# Varying an antibody's loops against an SCP2 domain

A phenylalanine, set in a helix among methionines, is the most distinctive residue at this site on a bacterial SCP2 domain-containing protein. Variants of an antibody Fv were ranked against the site, each compared with the running best. All structures and shifts in binding described here were computed, and none was measured.

Target sequence: MSLKELFAGLQEKINSDPSKIAGIAATYQFCLSGEGGGDYNVVFADGTGQVNEGLADNANITIRMEAVDFLDLTTGKLDAMGAFMTGKLKVEGDMSLAMRLQGLLG

Starting Fv: VH: QVQLVQSGAEVKKPGSSVKVSCKASGYTGTYLIISWVRQAPGQGLEYLGIILIKDGTTNYNEKFKGRVTITADKSTSTAYMELSSLRSEDTAVYYCARDEVDPEYLSFGIEVWGQGTMVTVSS VL: DVVMTQSPLSLPVTLGQPASISCRSSQSFHDYNGNINLYWFQQRPGQSPRRLIYKGSNRDSGVPDRFSGSGSGTDFTLKISRVEAEDVGVYYCMQRVQAPQTFGQGTKLEIK

The two are predicted to dock like this:
């Protein structure tokens, strides 16, 4: 599965179940390195979420990972806490938003 | 209350390996994270590595990468630290320690220590 | 690795007098979210280390109020307002901002 396909699927999940994102007002930046990598952002506002390719102007939180590790994170093969502890997942910005990430991606 | 109980003292020859266990009890919650730290006689504390018991995810101090292996048995809430190719400089008390985890604030830091395991490497 | 430097390494103190231990790092003790990830431990003779201060300034349960942590940026201080006989031991700072966790060299506090 490519990152493009993964983020398209994330957009569909956001659209289909707005209750998961109720009360979220934040921009998540994903900077995914290595083979098949790329930059994506997700803007949550007003009960909606919009997935965009590229760099956001002002992200509340930035997640930096190898793309392959990010795919493992989204499939549940890699636990978010374990990834953070090992340095496989690096966080810049609002750390409280990082804990909400696994629920948003699943 | 969380308690950490370690295996007993070991005397080893240079070039061999040692495996120290650390059993957690009184634990309640999803995240049981065990750190390993050693202290040579008269010296300070030196971090070896960390493990999340739930899935076996580890991080090692680069100084020991290749010689240290940290594993876990989730069913018994037990972590293991194995140090190979032992040298006299590896003589130390080896501690396990539990990180306090606050997922809301992503706060980590050693809260509770085991009693220590003396490992003596002598020819 | 983040380098942690404690001073002094040896601290003889008269009973009842204050003591101060400095911890400096090669990088800020604040994580990416602005949280302080600096910890202090006490190791009494013959015992395992015990946590005294977490997140820069918070006393752990059962720690007397004569212990306080303060500081910012790359410089933090552990203070004991009135040293008691039970305070003899070695004190360590530790950072958890960046893997691997690293410790200061330790400060040996003794009653002179």
């Amino acid at each position: 599965m490519s990152l493009k396909e993964l983020f398209a699927g994330l957009q569909e999940k956001i659209n289909s179940d707005p209750s998961k994102i109720a009360g979220i007002a934040a921009t998540y930046q994903f900077c995914l390195s290595g083979e098949g990598g790329g930059d994506y952002n997700v803007v949550f506002a007003d009960g909606t979420g919009q997935v965009n390719e590229g760099l956001a102007d002002n992200a509340n939180i930035t997640i930096r990972m190898e793309a392959v590790d990010f795919l493992d994170l989204t499939t549940g093969k890699l636990d978010a806490m374990g990834a953070f502890m090992t340095g496989k997942l690096k966080v810049e910005g609002d750390m409280s938003l990082a804990m909400r990430l696994q629920g948003l991606l699943g | 209350q969380v308690q950490l109980v370690q295996s007993g003292a070991e005397v080893k020859k240079p070039g061999s390996s040692v495996k120290v266990s650390c059993k957690a009890s009184g634990y309640t919650g999803t995240y049981l994270i065990i750190s390993w730290v050693r202290q040579a006689p008269g010296q300070g504390l030196e971090y070896l590595g960390i493990i999340l018991i739930k899935d076996g995810t580890t991080n090692y101090n680069e100084k020991f990468k290749g010689r240290v292996t940290i594993t876990a048995d989730k069913s018994t809430s037990t972590a293991y630290m194995e140090l190979s190719s032992l040298r006299s400089e590896d003589t130390a008390v080896y501690y396990c320690a539990r990180d306090e985890v606050d997922p809301e604030y992503l706060s980590f830091g050693i809260e509770v220590w085991g009693q220590g395991t003396m490992v003596t490497v002598s020819s | 690795d983040v380098v942690m430097t404690q001073s002094p390494l040896s601290l003889p103190v008269t009973l009842g007098q204050p003591a101060s231990i400095s911890c400096r790092s090669s990088q800020s003790f604040h994580d990416y979210n602005g949280n302080i990830n600096l910890y202090w431990f006490q190791q009494r003779p013959g015992q395992s280390p015990r946590r005294l201060i977490y997140k820069g300034s918070n006393r752990d349960s059962g720690v007397p109020d004569r212990f306080s942590g303060s500081g910012s940026g790359t410089d933090f201080t552990l203070k004991i307002s009135r040293v008691e006989a039970e305070d003899v031991g070695v004190y360590y700072c530790m950072q958890r901002v960046q893997a691997p966790q690293t410790f200061g060299q330790g400060t040996k506090l003794e009653i002179k």

Antibody residues carry H: for the heavy chain or L: for the light, and are numbered sequentially along each chain. Residues without a prefix belong to the target.

## Round 1: H:Y31D + L:Y32G

In the starting design, H:Tyr31 of CDR-H1 rested on Met81, and L:Tyr32 of CDR-L1 lay against Val91 and Glu92. Replacing them with aspartate and glycine was predicted to diminish binding, so the start remained the running best. The variant could not be placed reliably on the target. Losing aromatic surface may have mattered, but neither change could be blamed alone.

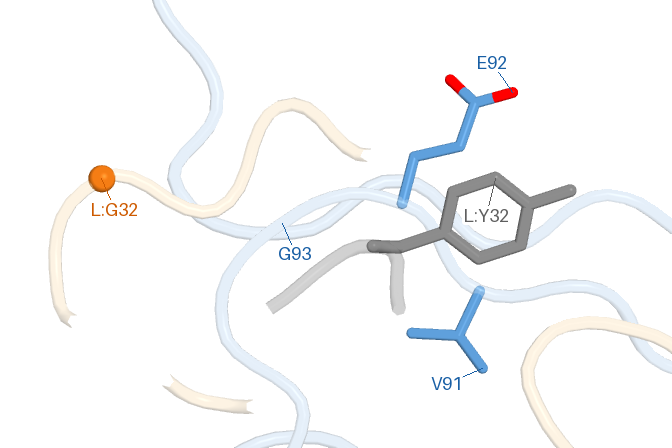
L:Y32G, laid onto the earlier pose near Val91, Glu92 and Gly93, with the old side chain gray, the new residue orange and the target's residues blue. In every panel, a dashed line is a polar contact in that particular model; the description keeps to bonds found in a majority of the models.

## Round 2: H:Y31E + H:L106I

Glutamate replaced H:Tyr31 beside Met81, while isoleucine replaced H:Leu106, a CDR-H3 residue touching Met95 and Met99. The pair was computed to be unfavorable and was dropped. Its modelled position was too uncertain for contacts to explain why.

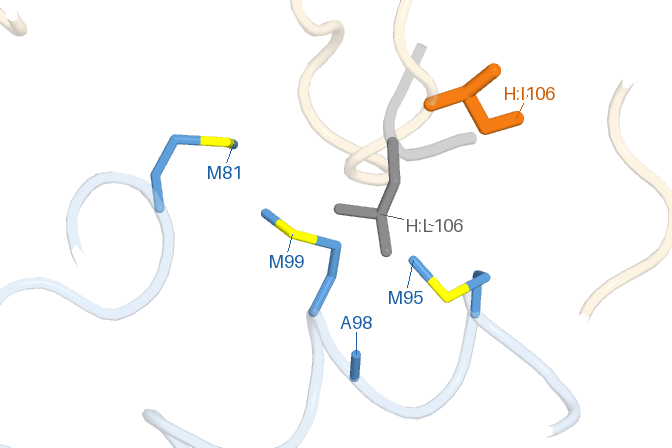
H:L106I, laid onto the earlier pose, with Met81, Met95, Ala98 and Met99.

## Round 3: H:Y31Q + H:L52F

H:Tyr31, the partner of Met81, became glutamine, and H:Leu52 of CDR-H2, which grazed Gly82, became phenylalanine. This variant was expected to be a weaker binder and was set aside. Again no dependable complex emerged. Every variant so far had lost H:Tyr31, hinting that its ring was useful, although a second change always clouded the comparison.

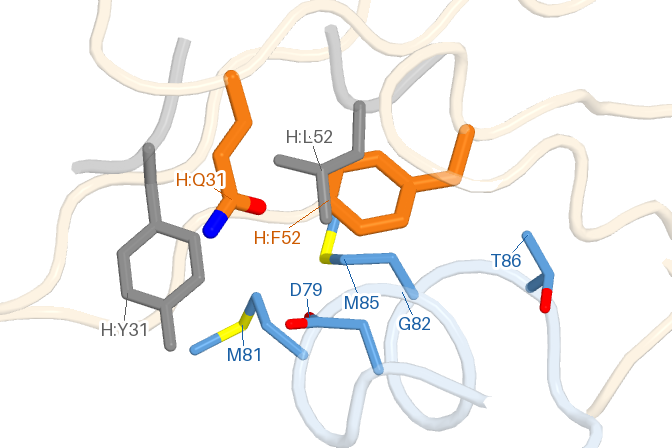
H:Y31Q + H:L52F, with Asp79, Met81, Gly82, Met85 and Thr86.

## Round 4: H:F108W

H:Phe108 of CDR-H3, which leaned on Phe84, was enlarged to tryptophan. Predicted binding stayed about the same, and the start was retained. The indole reached Met85 as well as Phe84, so added contact alone was apparently not enough.

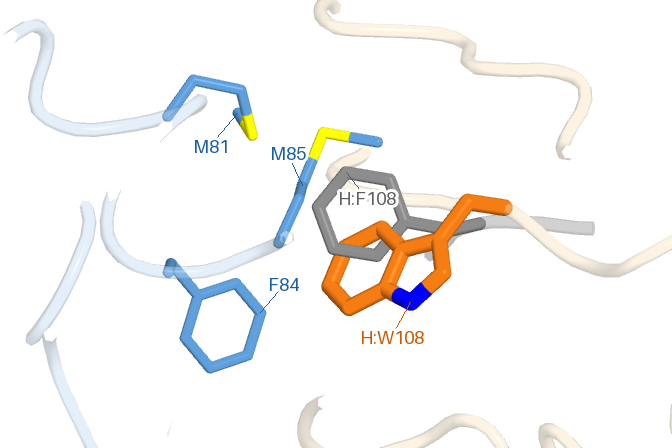
H:F108W beside Met81, Phe84 and Met85.

## Round 5: L:Y32F + L:N33T

L:Tyr32, against Val91 and Glu92, lost its hydroxyl, and L:Asn33, just brushing Gly93, became threonine. The pair was computed to be neutral and was not kept. L:Phe32 lay against Met95 and Met99, while L:Thr33 made no lasting contact. The ring may have traded one patch for another of similar worth.

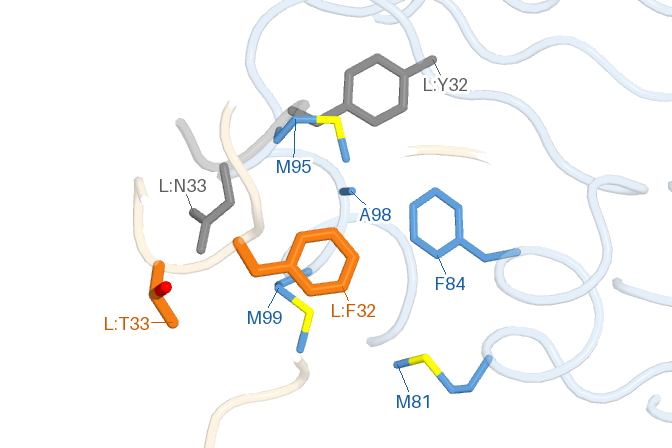
L:Y32F + L:N33T near Phe84, Met95 and Met99, with the old binder laid onto the new pose.

## Round 6: H:L106W + L:D31H

Tryptophan replaced H:Leu106, which touched Met95 and Met99, and histidine replaced L:Asp31, which skimmed Met95. Together they were predicted to boost binding, and the variant became the running best.

H:Trp106 spread across Ala80, Met81, Phe84, Met95, Ala98 and Met99, whereas L:His31 had no steady partner. Elsewhere, H:Tyr31 gained packing and a hydrogen bond with Asp79, and H:Pro103 met Met81. Flexible methionines can mold around a broad indole, making tryptophan a plausible contributor, though this round did not isolate it.

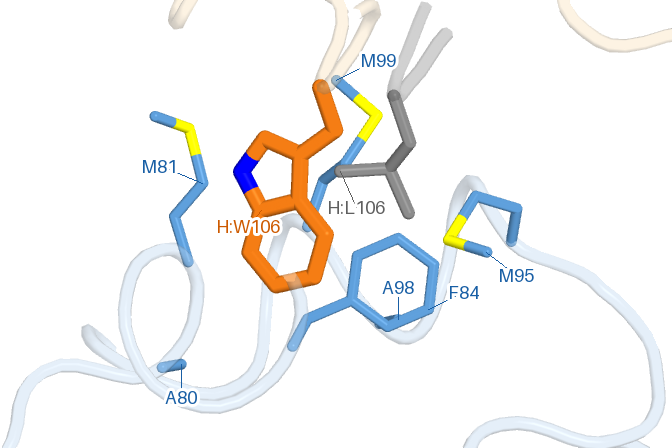
H:L106W among Ala80, Met81, Phe84, Met95, Ala98 and Met99.

## Round 7: H:L52P + L:Y32L

H:Leu52, lightly touching Gly82 and Thr86, became proline. L:Tyr32, now lying against Met95, Ser96 and Met99, became leucine. A weaker binder was expected, and both changes were discarded.

H:Pro52 pressed on Gly82 and Thr86, and L:Leu32 on Asp94. New contacts formed with Met81 and Thr86, but Met85 lost its packing with H:Val101 and the hydrogen bond from L:Arg96 to its backbone. The rearrangement probably cost more than it returned.

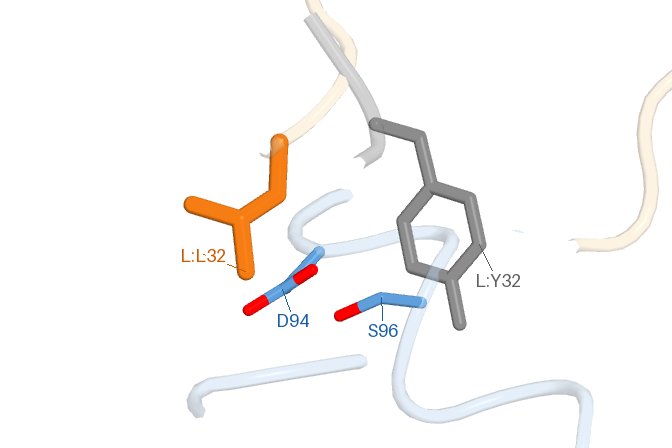
L:Y32L near Asp94 and Ser96, with the old binder laid onto the new pose.

## Round 8: L:Y32Q

Glutamine took the place of L:Tyr32 and its contacts with Met95, Ser96 and Met99. Computed binding hardly moved, so the running best stood. L:Gln32 kept only the Met95 contact, suggesting that a ring was dispensable here.

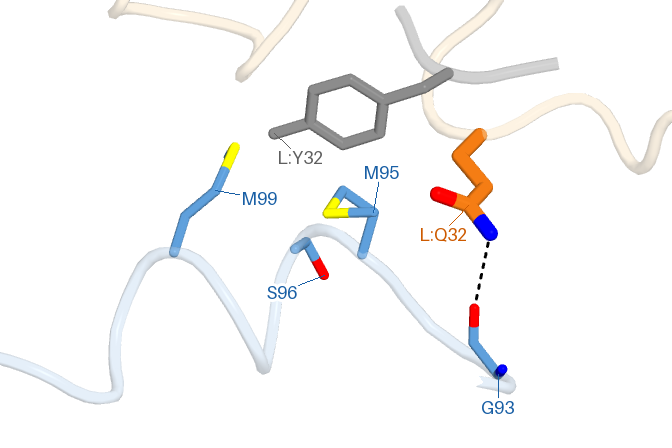
L:Y32Q with Gly93, Met95, Ser96 and Met99.

## Round 9: H:Y31R + L:R96S

H:Tyr31, which hydrogen-bonded to Asp79 and lay against it, Met81 and Met85, became arginine. L:Arg96 of CDR-L3, bonded to the Met85 backbone, became serine. The combination was computed to be favorable, and both changes entered the running best.

H:Arg31 formed a salt bridge with Asp79, while L:Ser96 only grazed Phe84. H:Leu52 settled onto Met85 and Thr86, and H:Val101 onto Met81, as H:Ile50, H:Thr57 and H:Pro103 gave up contacts. Charge pairing is a likely contributor, consistent with the acidic variants of rounds 1 and 2, but the serine's share remained unknown.

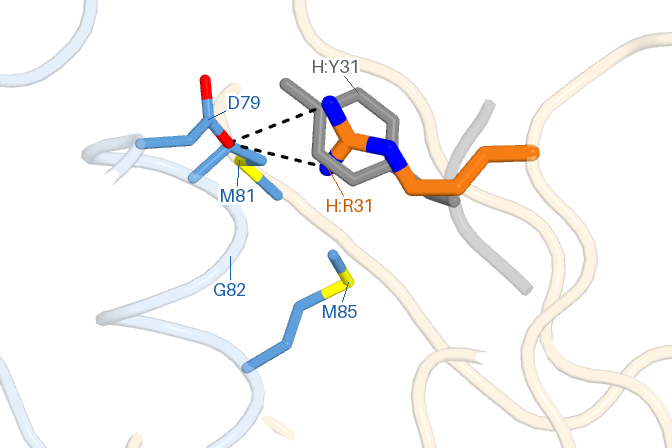
H:Y31R with Asp79, Met81, Gly82 and Met85.

## Round 10: H:R31Y + H:F108N

H:Arg31, paired with Asp79, reverted to tyrosine, and H:Phe108, covering Met81, Phe84 and Met85, became asparagine. This was predicted to diminish binding greatly and was not carried forward.

H:Tyr31 touched Met81 and offered Asp79 a hydrogen bond in place of the salt bridge. H:Asn108 reached only Met85, and H:Leu52 lost its packing, though nearby residues gained contacts. Giving up both a charge pair and aromatic cover could account for so large a drop.

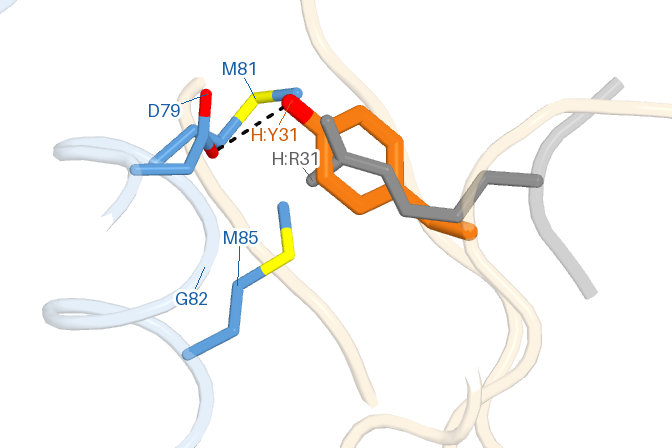
H:R31Y with Asp79, Met81, Gly82 and Met85.

## Round 11: H:W106G + L:V97L

Glycine replaced H:Trp106, then in contact with Ala80, Met81, Phe84, Ala98 and Met99. Leucine replaced L:Val97, at the fringe of Phe84 and Met95. The variant was expected to be a far weaker binder and was rejected.

H:Gly106 only skimmed the hydrophobic patch, L:Leu97 scarcely reached Phe84, and H:Leu52 again lost its packing. The space left by the indole was the likeliest cause, though the changes were not separated.

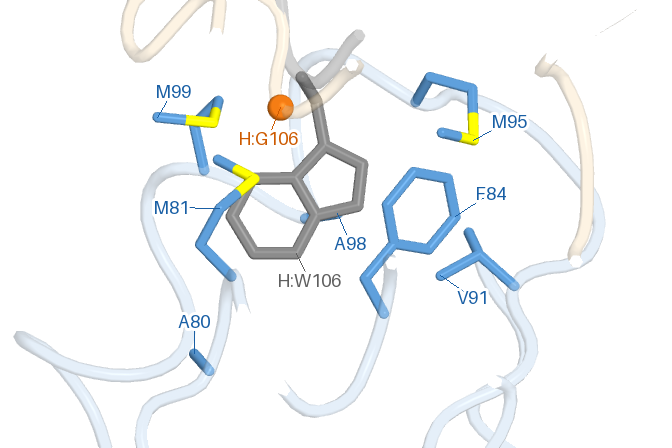
H:W106G with Ala80, Met81, Phe84, Val91, Met95, Ala98 and Met99.

## Round 12: H:W106P

H:Trp106, spanning the same patch, was changed alone to proline. The change was computed to be strongly unfavorable, so tryptophan stayed. H:Pro106 touched just Met81 and Phe84, and H:Leu52 and H:Phe108 lost contacts too. Proline was probably too small to cover the patch and may also have constrained the loop.

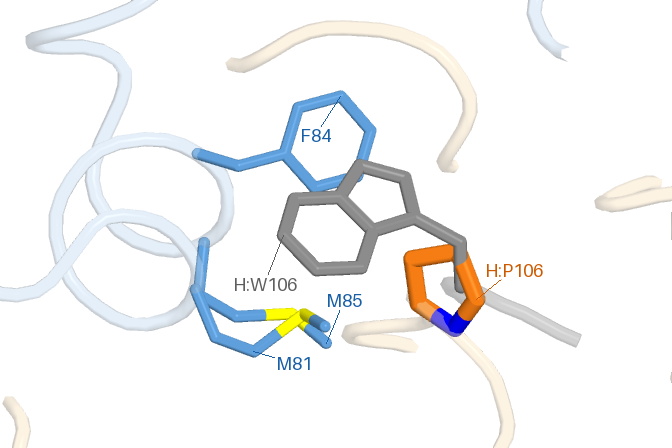
H:W106P near Met81, Phe84 and Met85, with the old binder laid onto the new pose.

## Round 13: H:W106L + L:Y32S

H:Trp106, on its hydrophobic patch, returned to leucine, while L:Tyr32, resting on Ser96, became serine. Binding was predicted to be roughly unchanged, and the running best held.

H:Leu106 kept Met81, Phe84 and Met99. L:Ser32 made backbone and side-chain hydrogen bonds with Asp94, L:His30 bonded backbone to backbone with Met95, and L:His31 reached Ser96. Either both changes were neutral, or the polar gains offset thinner packing.

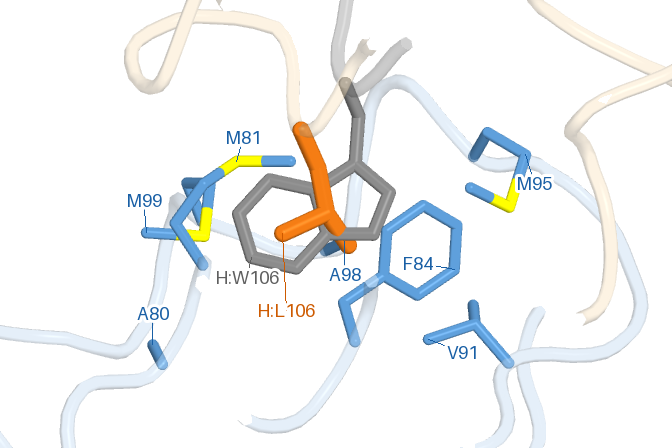
H:W106L with Ala80, Met81, Phe84, Val91, Met95, Ala98 and Met99.

## Round 14: H:W106Y

Tyrosine replaced H:Trp106 against Ala80, Met81, Phe84, Ala98 and Met99. A much weaker binder was expected, and the change was dropped. H:Tyr106 touched Met81, Phe84, Leu89 and Ala98 but let go of Ala80 and Met99, while H:Leu52 slipped off Met85 and Thr86. Aromatic character alone seemed insufficient, perhaps because a hydroxyl is costly to bury in nonpolar surroundings.

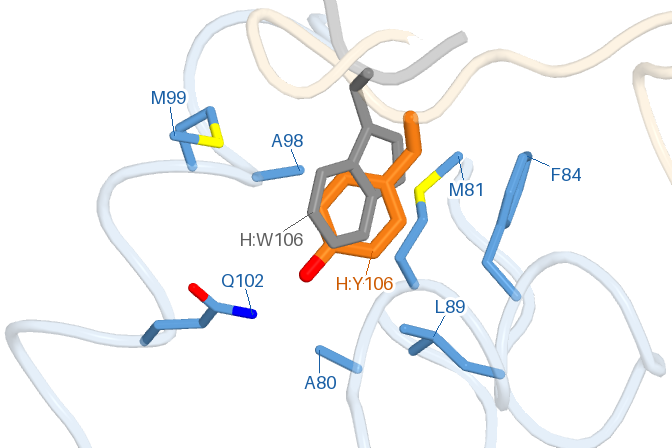
H:W106Y with Ala80, Met81, Phe84, Leu89, Ala98, Met99 and Gln102.

## Round 15: H:F108Y

H:Phe108, lying over Met81, Phe84 and Met85, gained a hydroxyl. This was predicted to boost binding, and H:Tyr108 joined the running best. The ring kept the same partners, while the backbone hydrogen bond between L:His30 and Met95 appeared elsewhere. The local contacts did not explain the gain, though a subtle shift in the Fv's seating might.

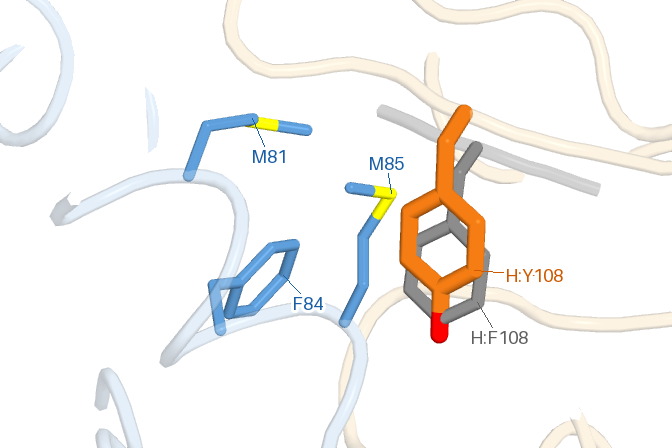
H:F108Y beside Met81, Phe84 and Met85.

## Round 16: L:Y32S

L:Tyr32, by now only brushing Ser96, was changed alone to serine. The change was computed to be favorable and was carried forward. L:Ser32 again made backbone and side-chain hydrogen bonds with Asp94, probably because a short polar residue let the loop approach closely. In hindsight, serine may have masked a cost of H:W106L in round 13.

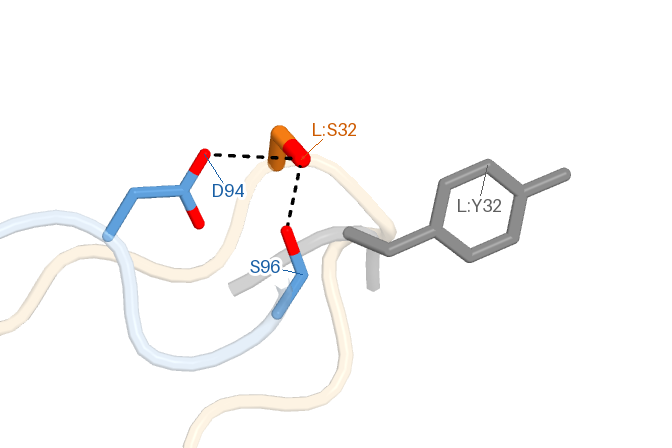
L:Y32S beside Asp94 and Ser96.

## Round 17: L:S32P + L:V97D

Proline replaced L:Ser32, hydrogen-bonded to Asp94, and aspartate replaced L:Val97, which now sat against Met95. The pair was predicted to diminish binding and was not adopted.

L:Pro32 touched Asp94 without hydrogen bonding, and L:Asp97 only grazed Phe84 and Met95, although H:Trp106 picked up Met99. Proline lacks both a hydroxyl and a backbone NH, and aspartate brought charge to a nonpolar surface, so either could have been responsible.

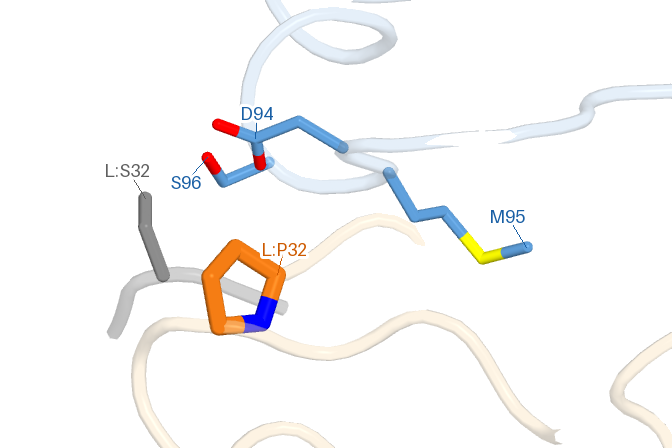
L:S32P with Asp94, Met95 and Ser96.

## The final design and what the target wants

The best design overall came from round 16 and carried H:Y31R + H:L106W + H:F108Y + L:D31H + L:Y32S + L:R96S. It was expected to be a far stronger binder than the start, and its interface was modelled with confidence.

Final Fv: VH: QVQLVQSGAEVKKPGSSVKVSCKASGYTGTRLIISWVRQAPGQGLEYLGIILIKDGTTNYNEKFKGRVTITADKSTSTAYMELSSLRSEDTAVYYCARDEVDPEYWSYGIEVWGQGTMVTVSS VL: DVVMTQSPLSLPVTLGQPASISCRSSQSFHHSNGNINLYWFQQRPGQSPRRLIYKGSNRDSGVPDRFSGSGSGTDFTLKISRVEAEDVGVYYCMQSVQAPQTFGQGTKLEIK

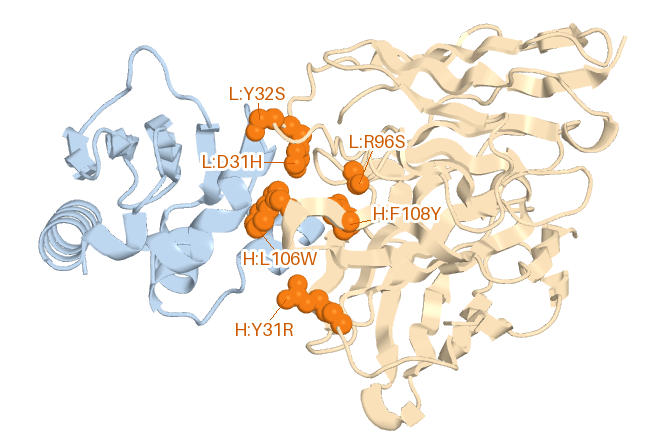
The whole final complex, with the target pale blue, the binder pale orange and side chains that differ from the start as orange spheres.

The predictions favored a hydrophobic center built on CDR-H3. H:Trp106 covered Ala80, Met81, Phe84, Val91, Met95 and Ala98, while H:Tyr108 lay over Met81, Phe84 and Met85, where tyrosine outranked phenylalanine and tryptophan had offered no gain. H:Ile33, H:Leu52 and H:Val101 added packing around Met85, H:Thr57 and H:Asn59 met Thr86, and L:His31 and L:Val97 touched Met95.

At the edges, they favored polar partners for the target's aspartates: a long, positive H:Arg31 for Asp79, and a small, hydrogen-bonding L:Ser32 for Asp94, next to the backbone bond from L:His30 to Met95. The serine's predicted benefit was seen in isolation, whereas H:Arg31, L:His31 and L:Ser96 each arrived with another change.

The predictions weighed most clearly against proline or tyrosine in place of H:Trp106. Paired changes also cautioned, less directly, against glycine there, asparagine in place of H:Tyr108, acidic residues in place of H:Arg31 or L:Val97, and proline in place of H:Leu52 or L:Ser32.